The target is the PTS system glucose-specific EIIA component from Succinivibrionaceae.

Target sequence: MGFLDKLLGKKAVEPIQIFAPLNGAILERQEIPDPTFSDEVLGPTLCFKPEGDDQTIYAPCDGVISQIFKTAHAVTITSKDKVEILIHVGINTVDLKGQGFEAYVHDDQEVKAGQPLIRFDSKVIADAGLCGYVPFVILNASDYATCQFVTPQPITTKDVVCTLTAKEE

Starting nanobody, numbered sequentially along the chain: EVQLVESGGGLVQAGGSLRLSCAASGSTDGLYGQRWYRQAPGKQRELVASISRSGSTNYVDSVKGRFTISRDNAENTLYLQMNSLKPEDTAVYYCWDMITDDDVSPYWGQGTQVTVSS

Modelled complex:
């Protein structure tokens, strides 16, 4: 085995790490009451349940905001590693027309992991009779060799929840 | 309501080329994860090519080097350039997109037939 082969094999495909976007828990994906998310139509999907008094969505990675939705119920981010992530706060919460949501960011804004993105009001969501679970989608997982989620468990924004490895080229 | 309309399919001899287009109506802002799928008779639908919002492309191995996915954001149109076509490329080709105007919505086109004769 030549030096270049060893160097190329040793040029580690370092795992890409994606952090939890909130403090709370990961639930089974099938608990999302919306087949668009629970059937992974958009891509591999985690279900987050916010817990405690901290009603904030945080950046799961360093990157750039691709789109903050007009009603601030959802956001997409492109990481420095080009991973494209959708975070959707609640189910059918677009119908609240922005009530109970506030964006801290705008389109094309650079962000760092742990930076606040969205404030949401769990009581407003619950009072409207809507589910407050947060689908978390890796939109371009097919660009990567692996995309692995942690199993259902309690989490904080300091926990890695998704690991991806790049394809070899 | 958003509609995806494929065009450019047809009958072509092996070694030939076709260019598929997929035009999205009613939205210009929220195109994410644009993809081409195909479904041959008696087989499951398979991903052929994808282009991410950032422009990163991915292909199934059987088409690498022969097919090129591209996107014209100004025209809101997705393309699949298919060169060196083989009989095994015969299938109905579908575009797929995630539209993010007001909320997140996946859409399928109705499909365009590609038939490659030997």
């Amino acid at each position: 085995m030549g030096f270049l082969d060893k160097l190329l094999g040793k040029k580690a495909v370092e795992p890409i790490q994606i952090f939890a976007p909130l403090n709370g828990a990961i639930l089974e994906r099938q608990e999302i009451p919306d087949p668009t998310f629970s059937d992974e139509v958009l891509g591999p999907t985690l279900c987050f349940k916010p817990e405690g008094d901290d009603q904030t969505i945080y950046a799961p990675c360093d990157g750039v905001i691709s789109q903050i939705f007009k009603t601030a119920h959802a956001v997409t981010i492109t990481s420095k590693d080009k991973v494209e992530i959708l975070i959707h706060v609640g189910i059918n919460t677009v119908d609240l027309k922005g009530q109970g949501f506030e964006a801290y960011v705008h389109d094309d804004q650079e962000v760092k992991a742990g930076q606040p993105l969205i404030r949401f009001d769990s009581k407003v969501i619950a009072d409207a009779g809507l589910c407050g679970y947060v689908p978390f989608v890796i939109l371009n997982a097919s660009d990567y060799a692996t995309c692995q989620f942690v199993t259902p468990q309690p989490i904080t924004t300091k926990d890695v929840v998704c690991t991806l490895t790049a394809k070899e080229e | 309501e958003v509609q995806l309309v494929e065009s450019g399919g047809g009958l072509v001899q092996a070694g030939g080329s076709l260019r598929l287009s997929c035009a999205a109506s009613g939205s210009t802002d929220g195109l994410y994860g644009q993809r081409w799928y195909r479904q041959a008779p008696g087989k499951q639908r398979e991903l052929v090519a994808s282009i991410s919002r950032s422009g990163s492309t991915n292909y199934v191995d059987s088409v690498k080097g022969r097919f090129t996915i591209s996107r014209d954001n100004a025209e809101n149109t997705l393309y699949l350039q298919m060169n060196s076509l083989k009989p095994e490329d015969t299938a109905v080709y579908y575009c797929w997109d995630m539209i993010t105007d007001d909320d997140v919505s996946p859409y399928w086109g109705q499909g365009t037939q590609v038939t490659v004769s030997s």

All structures and changes in binding described here are computed predictions, not measurements.

## Round 1: positions 35, 52, 56 and 58

With p.Arg35Lys in CDR1 and p.Ser52His, p.Ser56Gln and p.Asn58His in CDR2, the nanobody scores below the starting design. Lys35 loses arginine's hydrogen bond to the backbone of target Leu42. His52 bonds to target Asp143 instead of Glu84, and the backbone bonds from binder Arg53 and Ser54 to Glu84 disappear too. His58 keeps asparagine's partners, while Gln56 makes little contact. The lost bonds probably outweigh the gains.

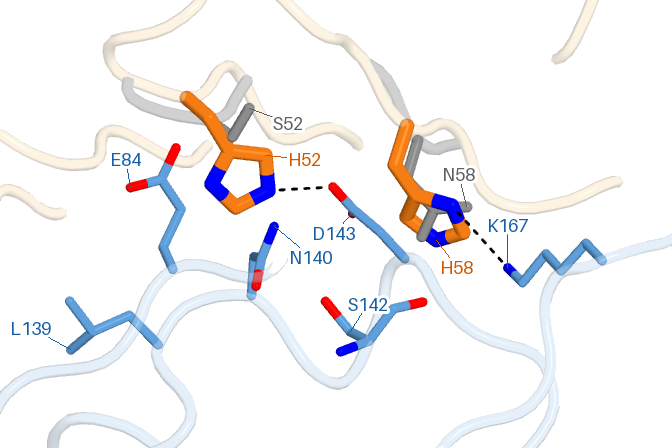
p.Asn58His and p.Ser52His near target Glu84, Ser142, Asp143 and Lys167, with old side chains gray, new ones orange and target residues blue. The close-ups each come from a single predicted structure, whose polar contacts are dashed; a bond that most other predictions lack is treated as absent in the text.

## Round 2: positions 58, 102 and 106

The combination of p.Asn58Gln with CDR3's p.Asp102Trp and p.Pro106Lys is expected to hurt badly. Pro106 rests against target Thr36, Val41 and Leu42, a largely nonpolar patch that seems a poor home for lysine, which bonds to target Asn92 instead. Gln58 drops the hydrogen bonds to target Ser142 and Lys167, and Trp102 only grazes the surface. The whole binder shifts, making blame hard to assign.

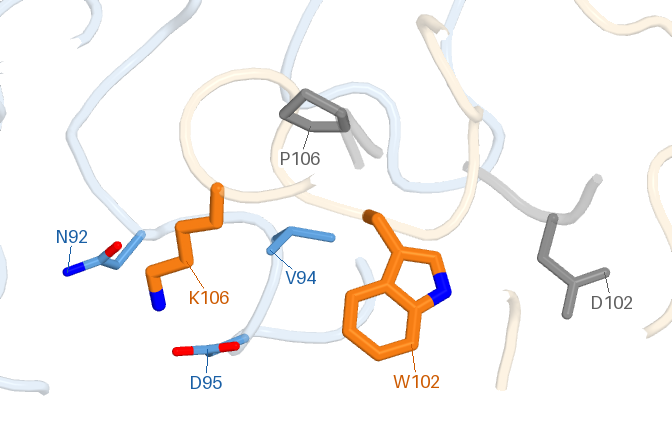
p.Pro106Lys and p.Asp102Trp near target Asn92, Val94 and Asp95, with the old binder overlaid on the new pose.

## Round 3: positions 100 and 103

Pairing p.Thr100Val with p.Asp103Trp in CDR3 scores far below the starting design. Thr100 hydrogen-bonds to target Gln67 and lies against Phe69; valine, similar in shape but without a hydroxyl, holds neither. Asp103 bonds to target His73 and His88, whereas tryptophan retains only the packing on Val94. Removing these polar anchors is the likely cost.

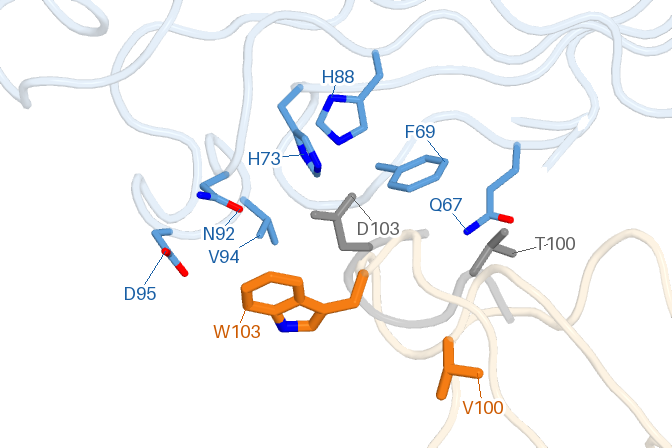
p.Asp103Trp and p.Thr100Val with target Gln67, Phe69, His73, His88 and Val94.

## Round 4: positions 32 and 35

In CDR1, p.Tyr32Ser and p.Arg35Phe together are expected to hurt severely. No reliable pose emerges, so only the old contacts offer clues. Tyr32 covers target Ser66, Thr76 and Leu139 and hydrogen-bonds to Thr76, a reach serine lacks. Phenylalanine's ring cannot supply arginine's bond to the target backbone.

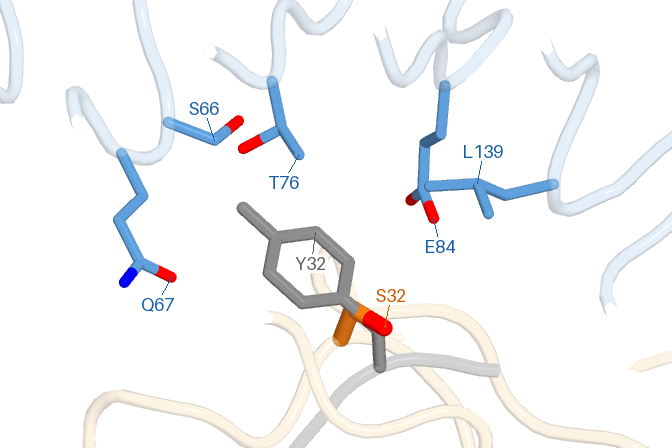
p.Tyr32Ser near target Ser66, Thr76 and Leu139, with the variant overlaid on the earlier design's pose.

## Round 5: positions 35 and 52

A variant carrying p.Arg35Tyr and p.Ser52Lys scores well below the starting design, again without a dependable pose. Lysine might seem a natural partner for target Glu84, but it is much longer than the serine that bonds there. Tyrosine also replaces arginine's flexible donor with a rigid ring. Either could be responsible.

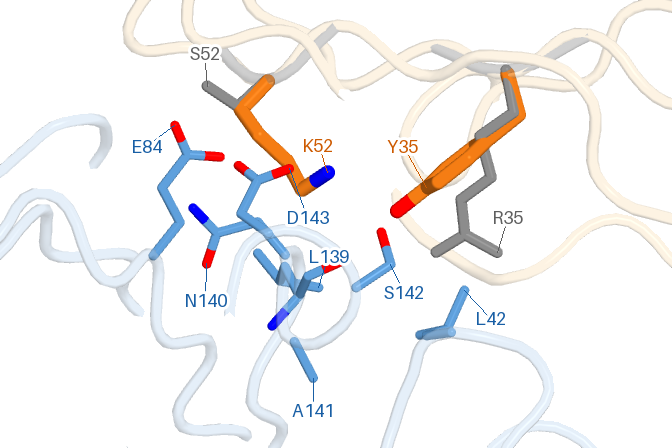
p.Ser52Lys and p.Arg35Tyr near target Leu42, Glu84 and Leu139, with the variant placed on the earlier design's pose.

## Round 6: positions 32, 52, 58 and 98

Together, p.Tyr32Asn, p.Ser52Lys, p.Asn58Tyr and p.Met98Asn are expected to hurt greatly. The binder's placement is too uncertain to read new contacts. Tyr32 and CDR3's Met98 both cover target Leu139, and Met98 also meets Leu42, so small polar replacements plausibly strip away hydrophobic packing. The CDR2 substitutions put existing hydrogen bonds at risk too.

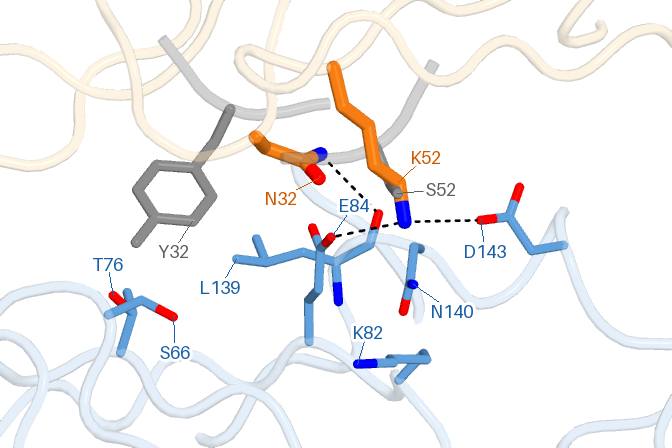
p.Tyr32Asn and p.Ser52Lys near target Ser66, Thr76, Glu84 and Leu139.

## Round 7: positions 58 and 106

With p.Asn58Ser and p.Pro106Val, the nanobody scores above the starting design. Ser58 gives up the bond to target Lys167 but hydrogen-bonds to Ser142 and Asp143, on a helix. Val106 preserves the hydrophobic contact with target Val41 and Leu42. Elsewhere, binder Arg35 adds a bond to the backbone of target Leu139, and binder Tyr32 switches its bond from target Thr76 to Glu84. The credit cannot be divided, and both substitutions enter the working design.

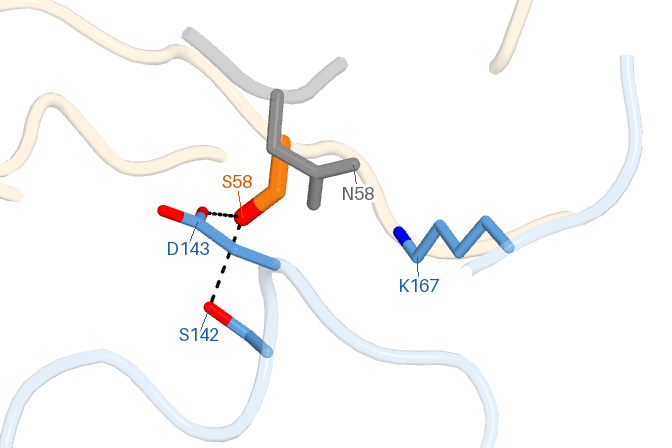
p.Asn58Ser with target Ser142, Asp143 and Lys167.

## Round 8: positions 33, 99 and 102

Adding p.Gly33Arg in CDR1 with p.Ile99Asp and p.Asp102Glu in CDR3 is expected to help. Where glycine had no steady contact, Arg33 forms a salt bridge with target Glu84, and binder Tyr32 returns to bonding with target Thr76. Position 99 stays out of contact and position 102 remains marginal. The new charge pair is the likeliest explanation, though it is not tested alone. All three are carried forward.

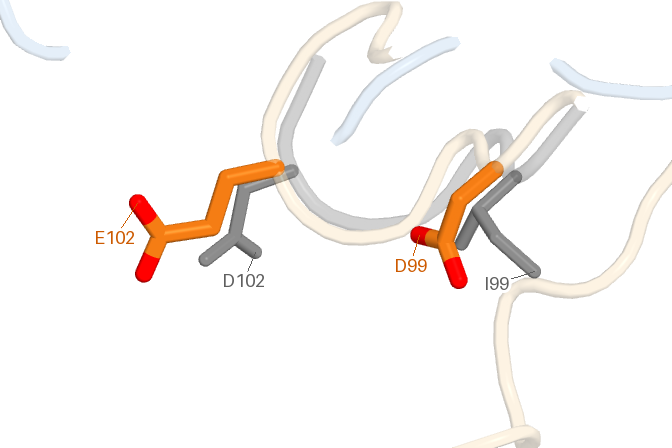
p.Asp102Glu and p.Ile99Asp, with no target residue near enough to be drawn.

## Round 9: positions 100 and 104

The pair p.Thr100Val and p.Val104Tyr scores far below the working design. Val100 touches target Phe69 but loses the bonds to Gln67. Val104 nestles among target Leu42, Phe69 and Leu86; tyrosine keeps Leu42 but otherwise reaches toward Asp34, Thr36, Phe37 and His88. Despite a new hydrogen bond to Asp34, the ring may be too large for valine's hydrophobic niche.

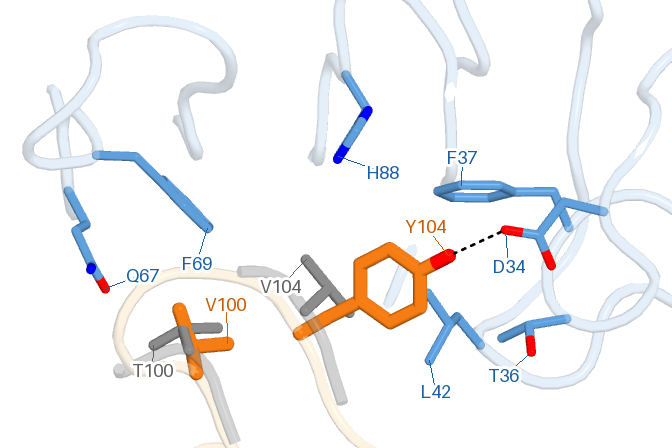
p.Val104Tyr and p.Thr100Val with target Asp34, Phe37, Leu42, Gln67 and Phe69.

## Round 10: positions 35 and 103

Introducing p.Arg35Val and p.Asp103Ser is expected to hurt substantially. Val35 loses the backbone bonds to target Leu42 and Leu139, and binder Arg33's salt bridge disappears as well. Ser103 still bonds to target His73 and His88, but no longer packs against them and carries no charge. The visible damage is greater around position 35, although both substitutions may contribute.

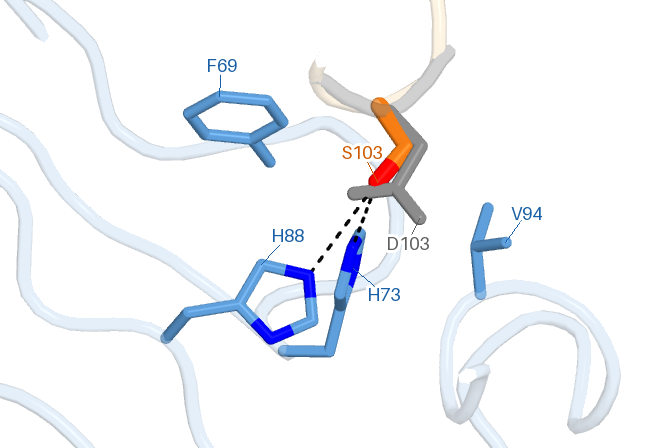
p.Asp103Ser with target Phe69, His73, His88 and Val94.

## Round 11: positions 52, 53, 54 and 56

A CDR2 bearing p.Ser52Asn, p.Arg53Lys, p.Ser54Phe and p.Ser56Val scores above the working design. Ser52 by now only brushes target Glu84, and the slightly longer asparagine makes a hydrogen bond to it. Phe54 packs against target Ser66, where serine had no stable contact. These gains apparently outweigh the loss of Arg53's bond to the Ser66 backbone. Val56 finds no steady partner. All four join the working design.

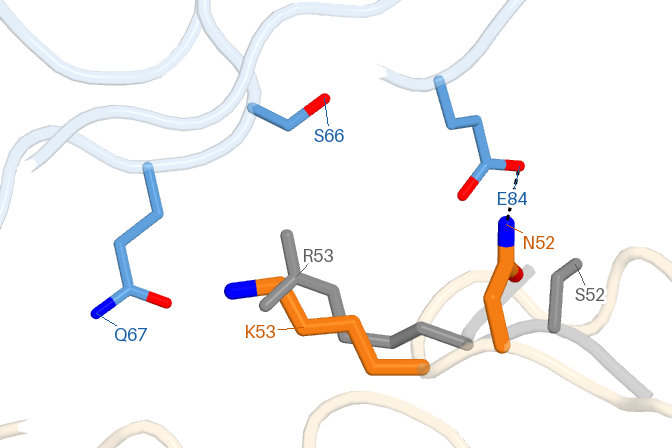
p.Arg53Lys and p.Ser52Asn with target Ser66, Gln67 and Glu84.

## Round 12: positions 31, 33, 54 and 102

The set p.Leu31Ile, p.Arg33Met, p.Phe54Tyr and p.Glu102Asp scores about level with the working design. Met33 forfeits the salt bridge to target Glu84, while Tyr54 keeps the ring packing and, along with binder Lys53, gains a bond to the backbone of target Ser66. Positions 31 and 102 contribute little contact either way. Gains and losses may cancel, suggesting that the salt bridge is replaceable. The set is not kept.

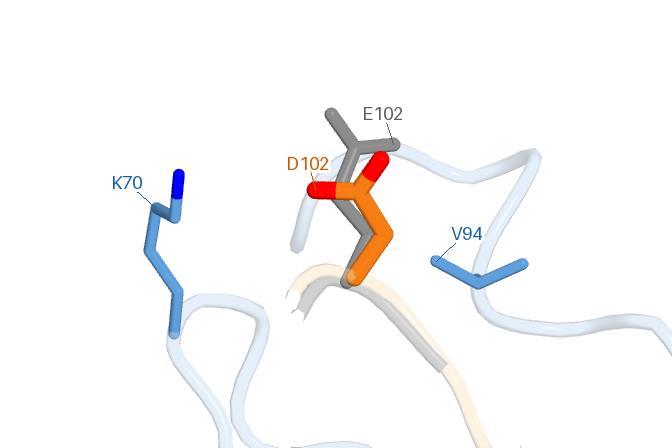
p.Glu102Asp near target Lys70 and Val94.

## Round 13: positions 52, 54 and 103

Combining p.Asn52Ala, p.Phe54His and p.Asp103Thr is expected to hurt. Alanine cannot hydrogen-bond to target Glu84, and His54 fails to keep the packing on target Ser66. Thr103 holds target His73 but lets go of His88. Each substitution removes a contact, so the cost may be shared.

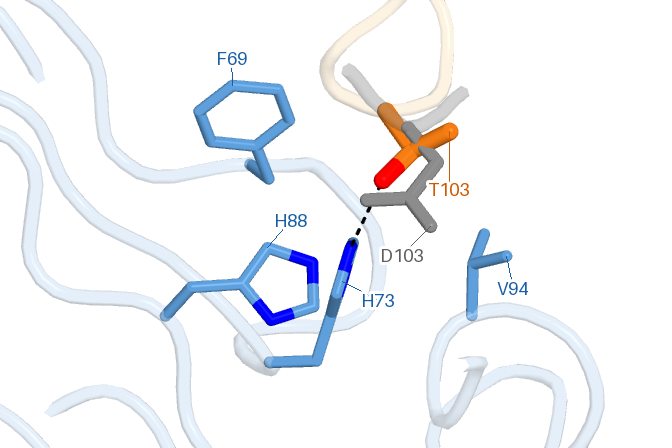
p.Asp103Thr with target Phe69, His73, His88 and Val94.

## Round 14: positions 33, 35, 54 and 96

With p.Arg33Ser, p.Arg35Leu, p.Phe54Met and p.Trp96Tyr, the variant scores far below the working design. Ser33, Leu35 and Met54 all lack steady contacts, erasing the links they replace to target Glu84, Leu42, Leu139 and Ser66. In CDR3, Tyr96 rests on target Val41 where tryptophan met Leu42. Leu35 is instructive: its would-be partners are leucines, but arginine engages their backbone, which a nonpolar side chain cannot hydrogen-bond to.

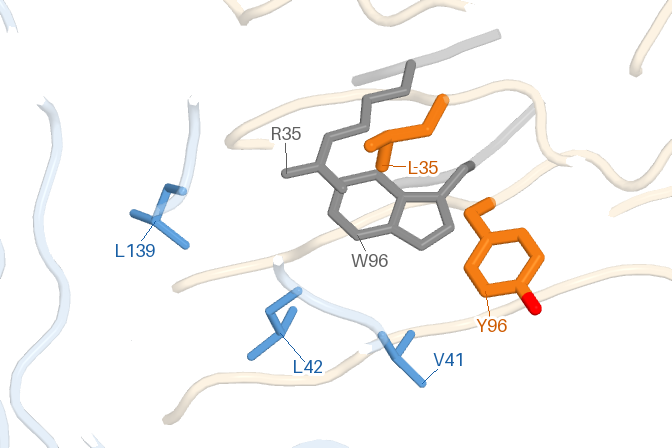
p.Arg35Leu and p.Trp96Tyr with target Val41, Leu42 and Leu139.

## Round 15: positions 103 and 104

Exchanging neighbors through p.Asp103Val and p.Val104Asp is expected to hurt heavily. Val103 loses the target histidines and just skims Val94. Asp104 abandons target Leu42, Phe69 and Leu86, where burying a charge would be costly, and binder Val106 loses its packing too. Composition is unchanged, so the placement of each chemistry appears to be what matters.

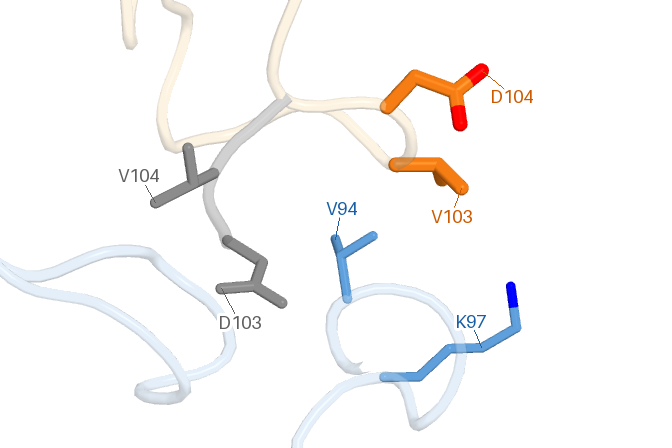
p.Asp103Val and p.Val104Asp near target Val94 and Lys97, with the old binder overlaid on the new pose.

## Round 16: positions 35 and 54

The variant with p.Arg35Trp and p.Phe54Thr scores a long way below the working design. Trp35 lies against target Leu42 but makes none of arginine's backbone bonds, and the smaller Thr54 loses contact with target Ser66. Added bulk at position 35 seems unable to make up for the missing bonds and packing.

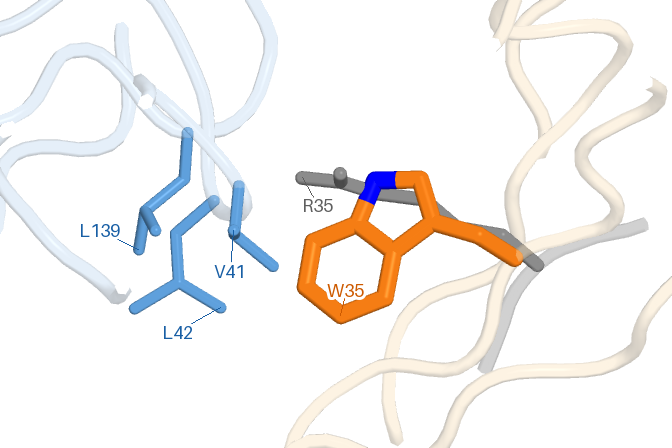
p.Arg35Trp with target Val41, Leu42 and Leu139.

## Round 17: positions 32, 52, 58 and 103

Taken together, p.Tyr32Glu, p.Asn52Gln, p.Ser58Ala and p.Asp103Asn are expected to hurt. Glu32 loses target Thr76 and puts a negative charge near target Glu84, which probably repels it. Ala58 cannot bond to target Asp143. Gln52 keeps the Glu84 bond and Asn103 keeps those to the target histidines, so positions 32 and 58 are the stronger suspects.

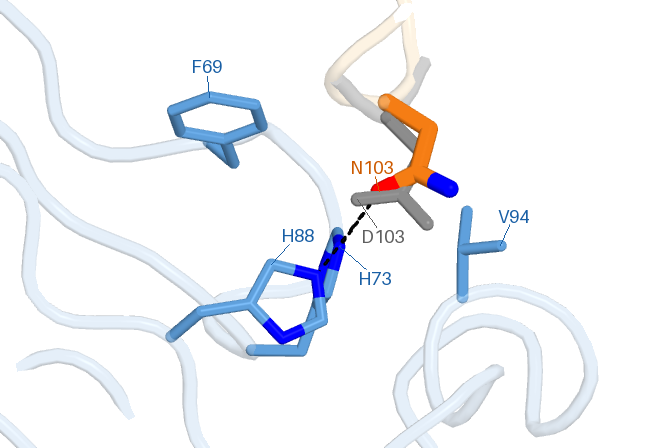
p.Asp103Asn with target Phe69, His73, His88 and Val94.

## The resulting design

The best design overall is the working design from round 11, which also carries the substitutions from rounds 7 and 8. It scores far above the starting nanobody, and its interface is predicted with confidence.

Final sequence: EVQLVESGGGLVQAGGSLRLSCAASGSTDGLYRQRWYRQAPGKQRELVASINKFGVTSYVDSVKGRFTISRDNAENTLYLQMNSLKPEDTAVYYCWDMDTDEDVSVYWGQGTQVTVSS

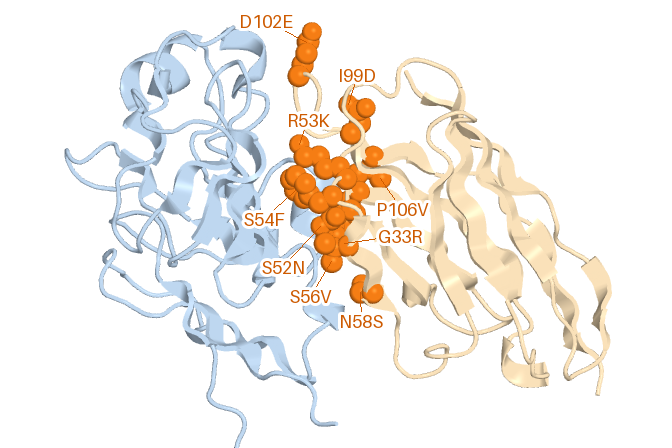
The whole final complex, with the target pale blue, the binder pale orange and side chains that differ from the start as orange spheres.

## What this target wants

The predictions favor a hydrophobic core with precisely placed polar groups around it. Binder Trp96, Met98, Val104 and Val106 cover the patch formed by target Val41, Leu42, Phe69, Leu86 and Leu139. Compact nonpolar side chains suit positions 104 and 106.

Among the polar anchors, the predictions favor Arg35 for the backbone of target Leu42 and Leu139, Thr100 for target Gln67, and Asp103 for target His73 and His88. Every variant replacing one of these scores lower, though always alongside other substitutions.

Along the target's strands, the favored arrangement is Tyr32 on Thr76, a phenylalanine or perhaps tyrosine at 54 on Ser66, and donors such as Arg33 and Asn52 facing Glu84. At the edge, binder Ser58 offers a small hydroxyl to target Asp143, and framework Asp61 pairs with target Lys167.

The predictions argue against charges in the hydrophobic patch, a large ring at binder position 104, an acid beside target Glu84, and trading the anchors' hydrogen bonds for nonpolar bulk.